The starting design was a 120-residue nanobody set against a Kazal-like domain-containing protein from Episquamata. All structures and outcomes described here were computed, and none was tested in the laboratory.

Target sequence: IQINKMNNVLLLSCSLQVDCQGYPRNFCTLELQRMCGSDGQTYSNKCFFCNAFVKSRGRLSLIRYGPCYGAASV

Starting nanobody: QVQLQESGGGLVQAGGSLRLSCAASGSSFRIELGGWYRQAPGKQRELVAAIQRSGTASYANSVKGRFTISRDNAANTVYLQMNSLKPEDTAVYYCNVPIEGRGGRIYKYWGQGTQVTVSS

This is the structural model for those sequences.
Amino acid sequence: IQINKMNNVLLLSCSLQVDCQGYPRNFCTLELQRMCGSDGQTYSNKCFFCNAFVKSRGRLSLIRYGPCYGAASV
Amino acid sequence: QVQLQESGGGLVQAGGSLRLSCAASGSSFRIELGGWYRQAPGKQRELVAAIQRSGTASYANSVKGRFTISRDNAANTVYLQMNSLKPEDTAVYYCNVPIEGRGGRIYKYWGQGTQVTVSS
């Protein structure tokens, strides 16, 4: 991402990249790493997020690591 | 402090059913991510099922279609419904809950385990 070329627009429009290659998986671990999805849901880890990403046919985006705050914490 | 109490284990015939419960107590915390591990004699402890706050669940292939993990958020409890039990399901079942403390450190809380024995 070339953030310096598109300052505030990139901060507002940039989605984080998550590599969901190899998903869906039937089996998710109990590692806690919260991920806020563009659907307003807080996912408990990458596995749950990536399974939902595939189920959405790629329409789900990661807004931030951490819980969802209604996108107000930016 | 958080304490986890498992219950519902016992002896059951093959093909039978059991329901395990994991109730969390202490302080005001609520389970976000929870799950069940099992450990059979001479084997490594293995994750069996996991559930996140939304209710979305994940299962090991060996139990998918037979076991159902669920939760009651008002009771701060996670359940494992085990149907069509097989002798190979014999193990001690452990509840596990990871919790993020201050500063982002993850603490893992374990119950004491409940024995499930499936006779042929």

Residues are numbered sequentially along each chain, not by an antibody scheme. The nanobody sat mainly on a target loop, surrounding its Leu30 with Leu33 of CDR1, Ala50 of CDR2, Asn96 of CDR3 and the framework residues Tyr37 and Leu47. Target Leu32 lay against binder Leu33, Pro98 and Ile106, and target Phe27 against binder Leu47 and Ala60. From CDR2, Gln52, Thr56 and Ser58 met Phe48 on the target's helix. Salt bridges linked binder Glu32 and Glu100 to target Arg34, and binder Lys108 to target Glu31. This design was the first reference, meaning the best design so far, from which each candidate was made and against which it was judged.

The first candidate, Q52F/S58Y/P98M/I99V, was predicted to diminish binding sharply. In the reference, binder Gln52 hydrogen-bonded to target Ser44, and binder Ser58 to the backbone of target Asn26 and Cys28, while Pro98 and, faintly, Ile99 touched target Leu32. The candidate could not be placed reliably on the target. Aromatic rings may have crowded out the polar contacts, but no single mutation could be blamed.

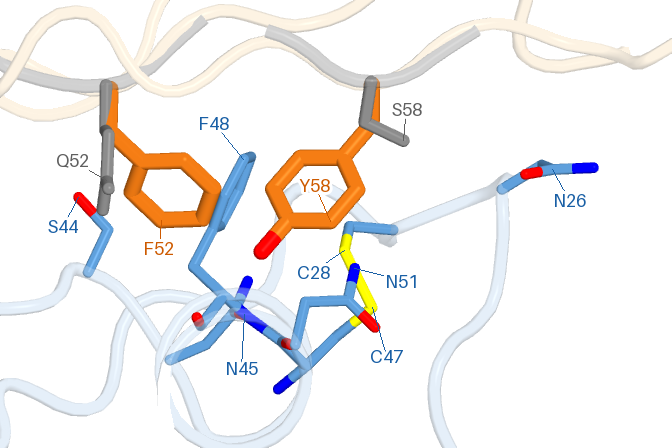
Q52F and S58Y laid onto the reference pose near target Asn26, Cys28, Ser44 and Phe48, with old side chains gray, new ones orange and target residues blue. Throughout, dashed lines are the polar contacts of just the one model drawn; a bond that most other predictions lack is treated as absent in the text.

I106V left predicted binding about the same and was not kept. One carbon shorter, the valine only grazed target Leu32, against which the isoleucine had rested. Elsewhere, binder Glu32 lost its salt bridge to target Arg34 and gained a hydrogen bond from its backbone to target Ser44. Close packing at position 106 seemed dispensable in this setting.

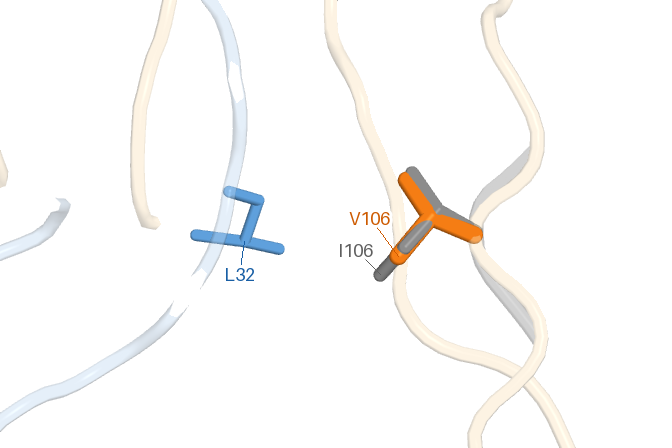
I106V beside target Leu32.

With L33M/G35N/S58D/N96S, predicted binding diminished greatly, and no dependable pose emerged. Binder Leu33, Gly35 and Asn96 had all bordered target Leu30, with Leu33 also reaching target Leu32, Ser44 and Phe48. Reshaping that pocket could have been the cause, as could putting a negative charge at position 58, close to the target's backbone carbonyls.

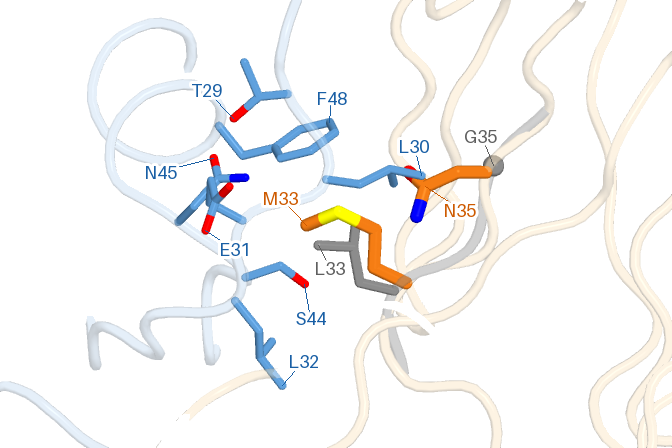
L33M and G35N laid onto the reference pose, with target Leu30, Leu32, Ser44 and Phe48.

S58G on its own was predicted to diminish binding. The serine had hydrogen-bonded to the target backbone and leaned on target Cys28 and Phe48, whereas the glycine merely brushed target Asn26 and Phe27. Even this small side chain apparently helped to hold the target loop against CDR2.

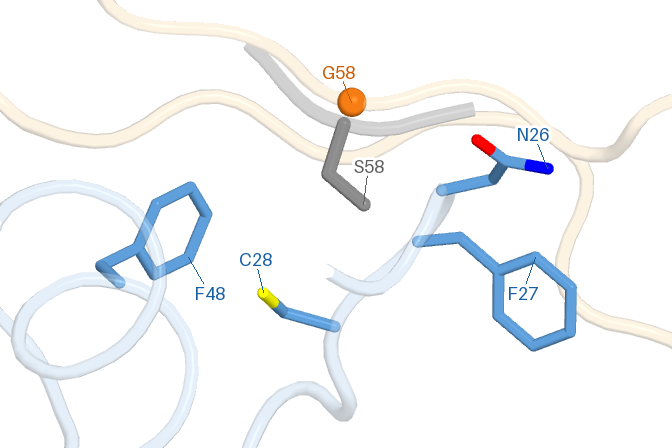
S58G with target Asn26, Phe27, Cys28 and Phe48.

The candidate E32T/P98D/E100T/I106V was expected to diminish binding severely, and its position on the target was uncertain. It removed the binder glutamates that had paired with target Arg34 and put a carboxylate where Pro98 had met the nonpolar target Leu32. Since I106V alone had been neutral, the other mutations were the likelier causes.

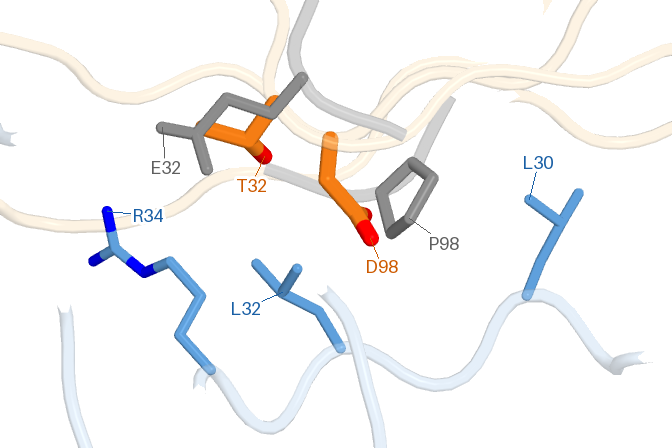
E32T and P98D near target Leu30, Leu32 and Arg34.

S58F/N96E diminished predicted binding. The new ring spread across target Arg25 through Cys28 and Phe48, but gave up the serine's hydrogen bonds. Binder Glu96 still touched target Leu30, while binder Ala50 shifted from that leucine to target Phe48, and Thr56 lost contact with the latter. Broader packing may have been a poor trade for hydrogen bonds, although the added charge could also have mattered.

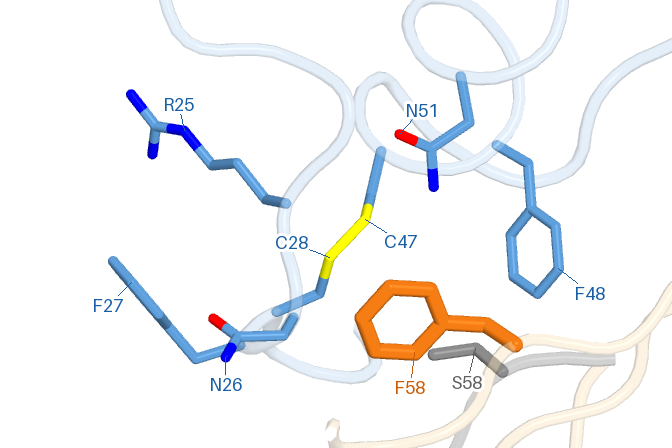
S58F among target Arg25, Asn26, Phe27, Cys28 and Phe48.

G35V was predicted to diminish binding drastically. Binder Gly35 had lain just within reach of target Leu30, and with valine there the complex had no trustworthy arrangement. The absence of a side chain probably left room for the target leucine, room that a branched residue would fill.

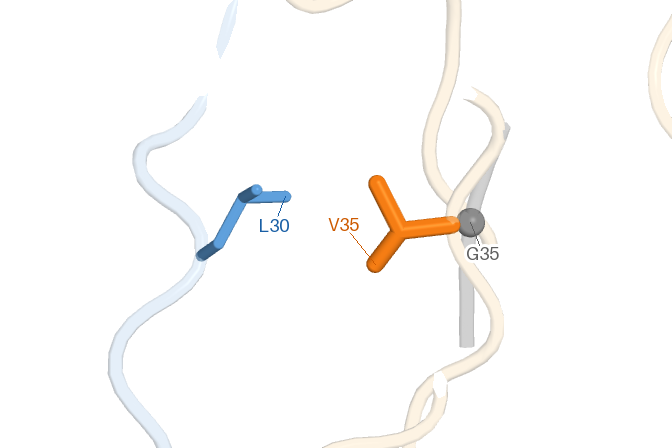
G35V next to target Leu30.

G34A/K108R was predicted to boost binding and became the reference. Binder Arg108 exchanged the lysine's salt bridge with target Glu31 for a hydrogen bond to the backbone of target Leu30, which Ala34, like the glycine before it, hardly touched. Binder Glu32 now rested against target Arg34 without a salt bridge and bonded through its backbone to target Ser44. Binder Ser58 lost its bond to target Asn26, and Ala50 eased away from target Leu30. Either the arginine's new bond or a stiffer backbone at the alanine might have helped.

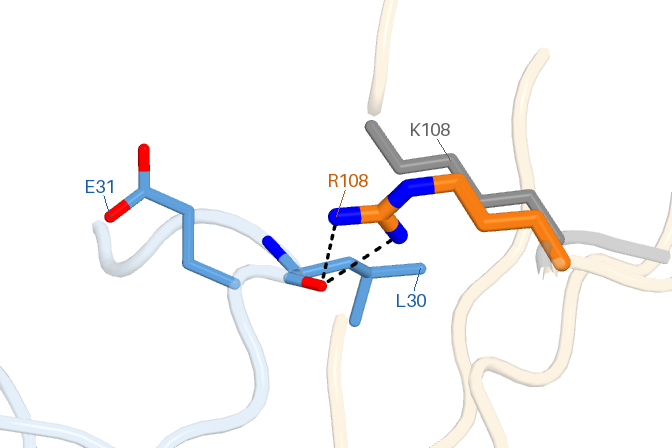
K108R with target Leu30 and Glu31.

On this new reference, S58Y/E100D strongly diminished computed binding, leaving no credible pose. Binder Ser58 had still been bonded to the backbone of target Cys28, and binder Glu100 paired with target Arg34. Tyrosine may have been too bulky for the first site, or aspartate too short for the second.

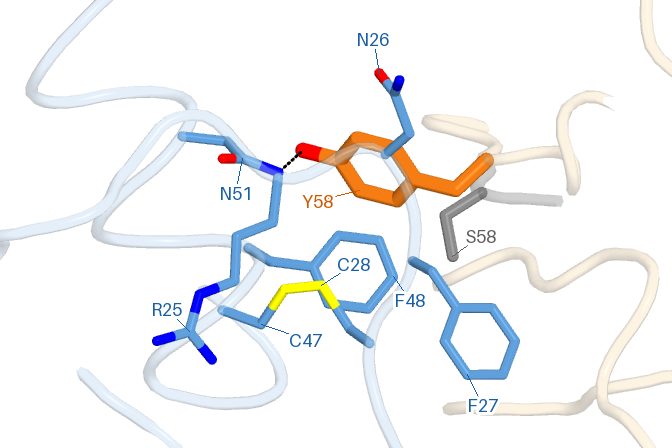
S58Y near target Arg25, Asn26, Phe27, Cys28 and Phe48.

For L33T/T56Q/A57I/I106L, the prediction was of much diminished binding. Binder Leu33 had spanned target Leu30, Leu32, Ser44 and Phe48, but threonine reached only Ser44. Binder Gln56 met target Tyr43 and Ala52 instead of Phe48, while positions 57 and 106 kept their former contacts. Lost hydrophobic packing at the center of the interface was a plausible explanation, though it was not isolated.

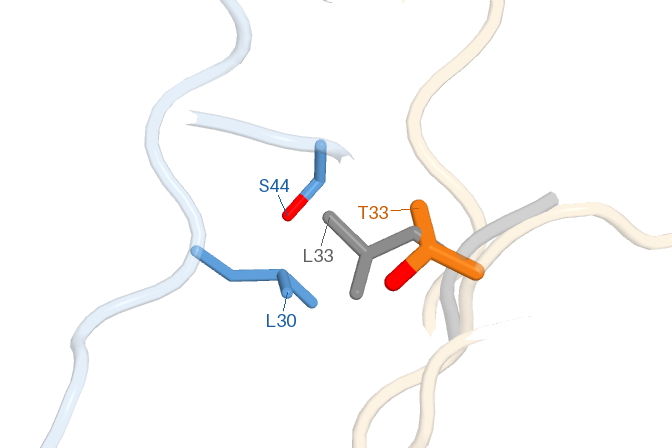
L33T with target Leu30 and Ser44, the old binder laid onto the new pose.

R30K/G35P was also predicted to diminish binding heavily, and the nanobody found no convincing placement. Binder Arg30 had made no lasting target contact, so suspicion fell on position 35, beside target Leu30. Proline, like valine earlier, would take up space there, and it could also distort the strand.

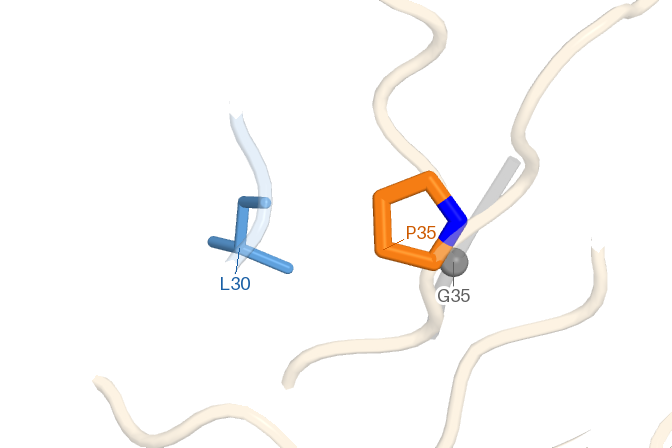
G35P beside target Leu30.

E32R/N96R/P98Y/G101A boosted predicted binding, and all four mutations were carried forward. Where binder Pro98 had met only target Leu32, tyrosine lay against Leu30 as well and hydrogen-bonded to its backbone, a bond that binder Arg108 gave up. Binder Arg32 kept the backbone bond to target Ser44 and touched target Thr42, Arg96 stayed against target Leu30, and Ala101 remained clear of the target. Binder Gly104 gained a backbone hydrogen bond to target Arg34, which Ile106 now also contacted. The tyrosine's mix of nonpolar surface and hydrogen bonding appeared well suited to this loop, but its share of the gain was unknown.

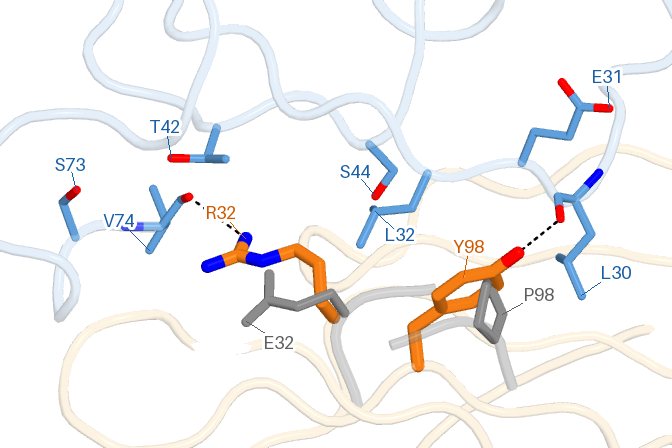
E32R and P98Y with target Leu30, Leu32, Thr42 and Ser44.

S54D was expected to diminish binding relative to the updated reference. Serine and aspartate alike made only glancing contact with target Gln41, so the contacts did not explain the loss.

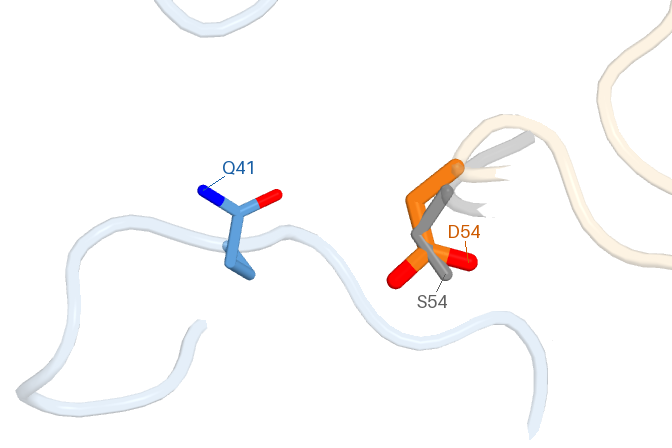
S54D next to target Gln41.

R53Y gave a predicted boost to binding, and this candidate took over as the reference. Neither the arginine nor the tyrosine touched the target consistently. The gain belonged to this mutation alone, but the contacts offered no reason for it, and an indirect effect on the shape or charge of CDR2 was only a possibility.

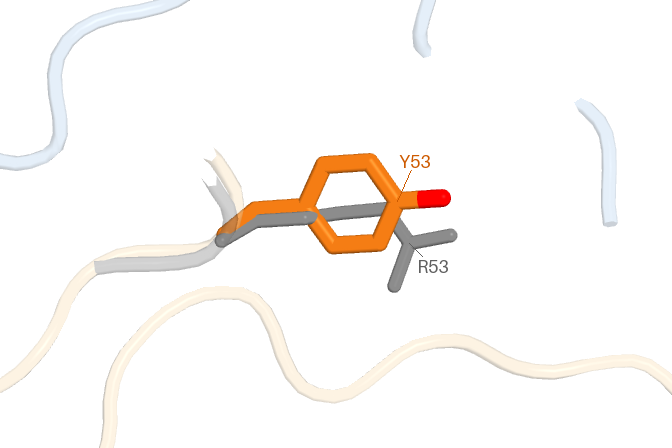
R53Y, with no target residue close enough to be drawn.

Q52S diminished modelled binding by a wide margin. Binder Gln52 had hydrogen-bonded to the backbone of target Ser44 while lying against target Phe48, and without it no reliable pose was found. Serine is polar too, but it was probably too short to do either job.

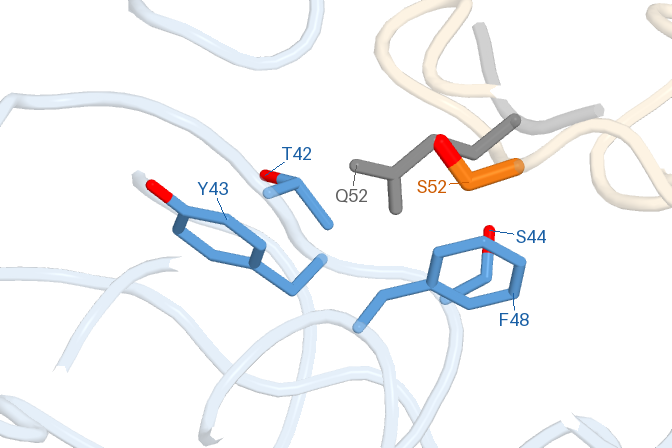
Q52S with target Thr42, Tyr43, Ser44 and Phe48.

The pair S28Y/A50F was predicted to diminish binding steeply, with the complex left poorly defined. Binder Ser28 had made no stable target contact, whereas Ala50 sat at the edge of contact with target Cys28, Leu30 and Phe48. A phenyl ring in that confined spot most likely kept the two surfaces from closing.

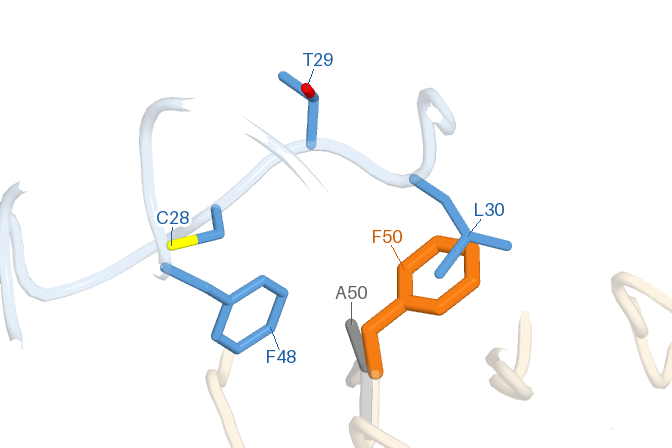
A50F laid onto the reference pose, among target Cys28, Thr29, Leu30 and Phe48.

After R30W, predicted binding diminished. Binder Arg30 had by now been skimming Ser73 and Val74 at the target's C-terminus, and tryptophan made no persistent contact. Binder Arg32 stopped packing against target Arg34 and Thr42 and moved onto target Leu32, with its positive charge close to that of Arg34. Binder Gly104 also lost its bond to Arg34, suggesting that the cost arose indirectly around this target arginine.

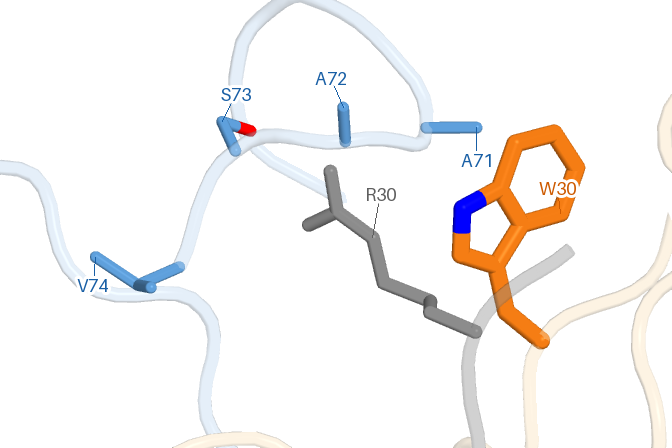
R30W near target Ala71, Ala72, Ser73 and Val74.

Y59D/E100Y was computed to diminish binding greatly. Binder Tyr100 still touched and hydrogen-bonded to target Arg34, but could not supply the glutamate's salt bridge. Position 59 stayed at the fringe of target Asn26 and Phe27. Elsewhere, binder Arg32 lost its bond to target Ser44, Leu33 its contact with target Leu32, and Ser58 its contact with target Phe48. The missing charge pair, a disturbed CDR2 or both may have loosened the fit.

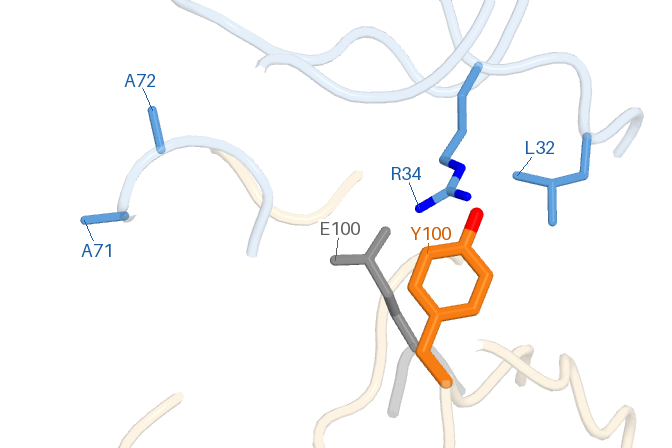
E100Y with target Leu32, Arg34, Ala71 and Ala72.

G104K was predicted to diminish binding severely. The backbone of binder Gly104 had hydrogen-bonded to target Arg34, whereas lysine held no regular contact with the target. Binder Ile106 and Arg32 both stopped packing on Arg34, and Arg32 brought its like charge close to it. The turn may have needed glycine's flexibility, and another positive charge probably suited this region poorly.

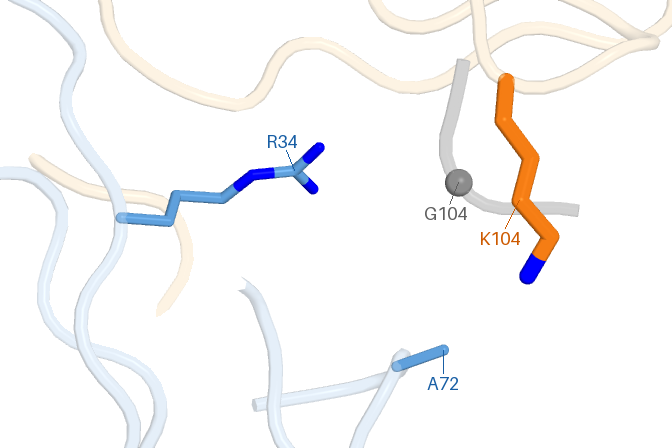
G104K near target Arg34 and Ala72.

The best design overall was therefore the reference established by R53Y, carrying E32R/G34A/R53Y/N96R/P98Y/G101A/K108R. Together these mutations were predicted to boost binding greatly over the starting design, and the interface was modelled with confidence.

Final nanobody: QVQLQESGGGLVQAGGSLRLSCAASGSSFRIRLAGWYRQAPGKQRELVAAIQYSGTASYANSVKGRFTISRDNAANTVYLQMNSLKPEDTAVYYCRVYIEARGGRIYRYWGQGTQVTVSS

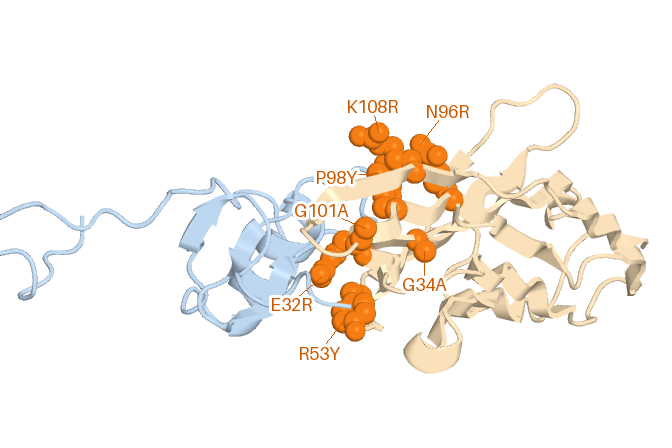
The whole final complex, with the target pale blue, the binder pale orange and the side chains that differ from the start as orange spheres.

The predictions favored a binder that enclosed target Leu30 and Leu32 in largely nonpolar surface. Binder Leu33, Tyr37, Leu47 and Ile106 supplied it, alongside Arg96 and a tyrosine at 98 that also bonded to the target backbone. Space appeared to matter as much as contact, favoring glycine at binder position 35 and probably a small residue at 50. In CDR2, the preferred side chains were polar and of matching length: glutamine at 52 to reach target Ser44, and serine at 58 for the backbone of target Cys28, both joining Thr56 against target Phe48. Target Arg34 was best served by glutamate at binder position 100 and glycine at 104. Away from close contact, tyrosine was preferred to arginine at 53, serine to aspartate at 54, and arginine to tryptophan at 30.

The changes to avoid, according to the predictions, were filling the space at binder positions 35 or 50, shortening Gln52, replacing Ser58 and putting lysine at 104. Candidates that replaced Leu33 or Glu100 also fared badly, though always in company with other mutations. Charge had to be judged site by site, since arginines at binder positions 32, 96 and 108 all arrived in favored combinations, without any of them being tested alone.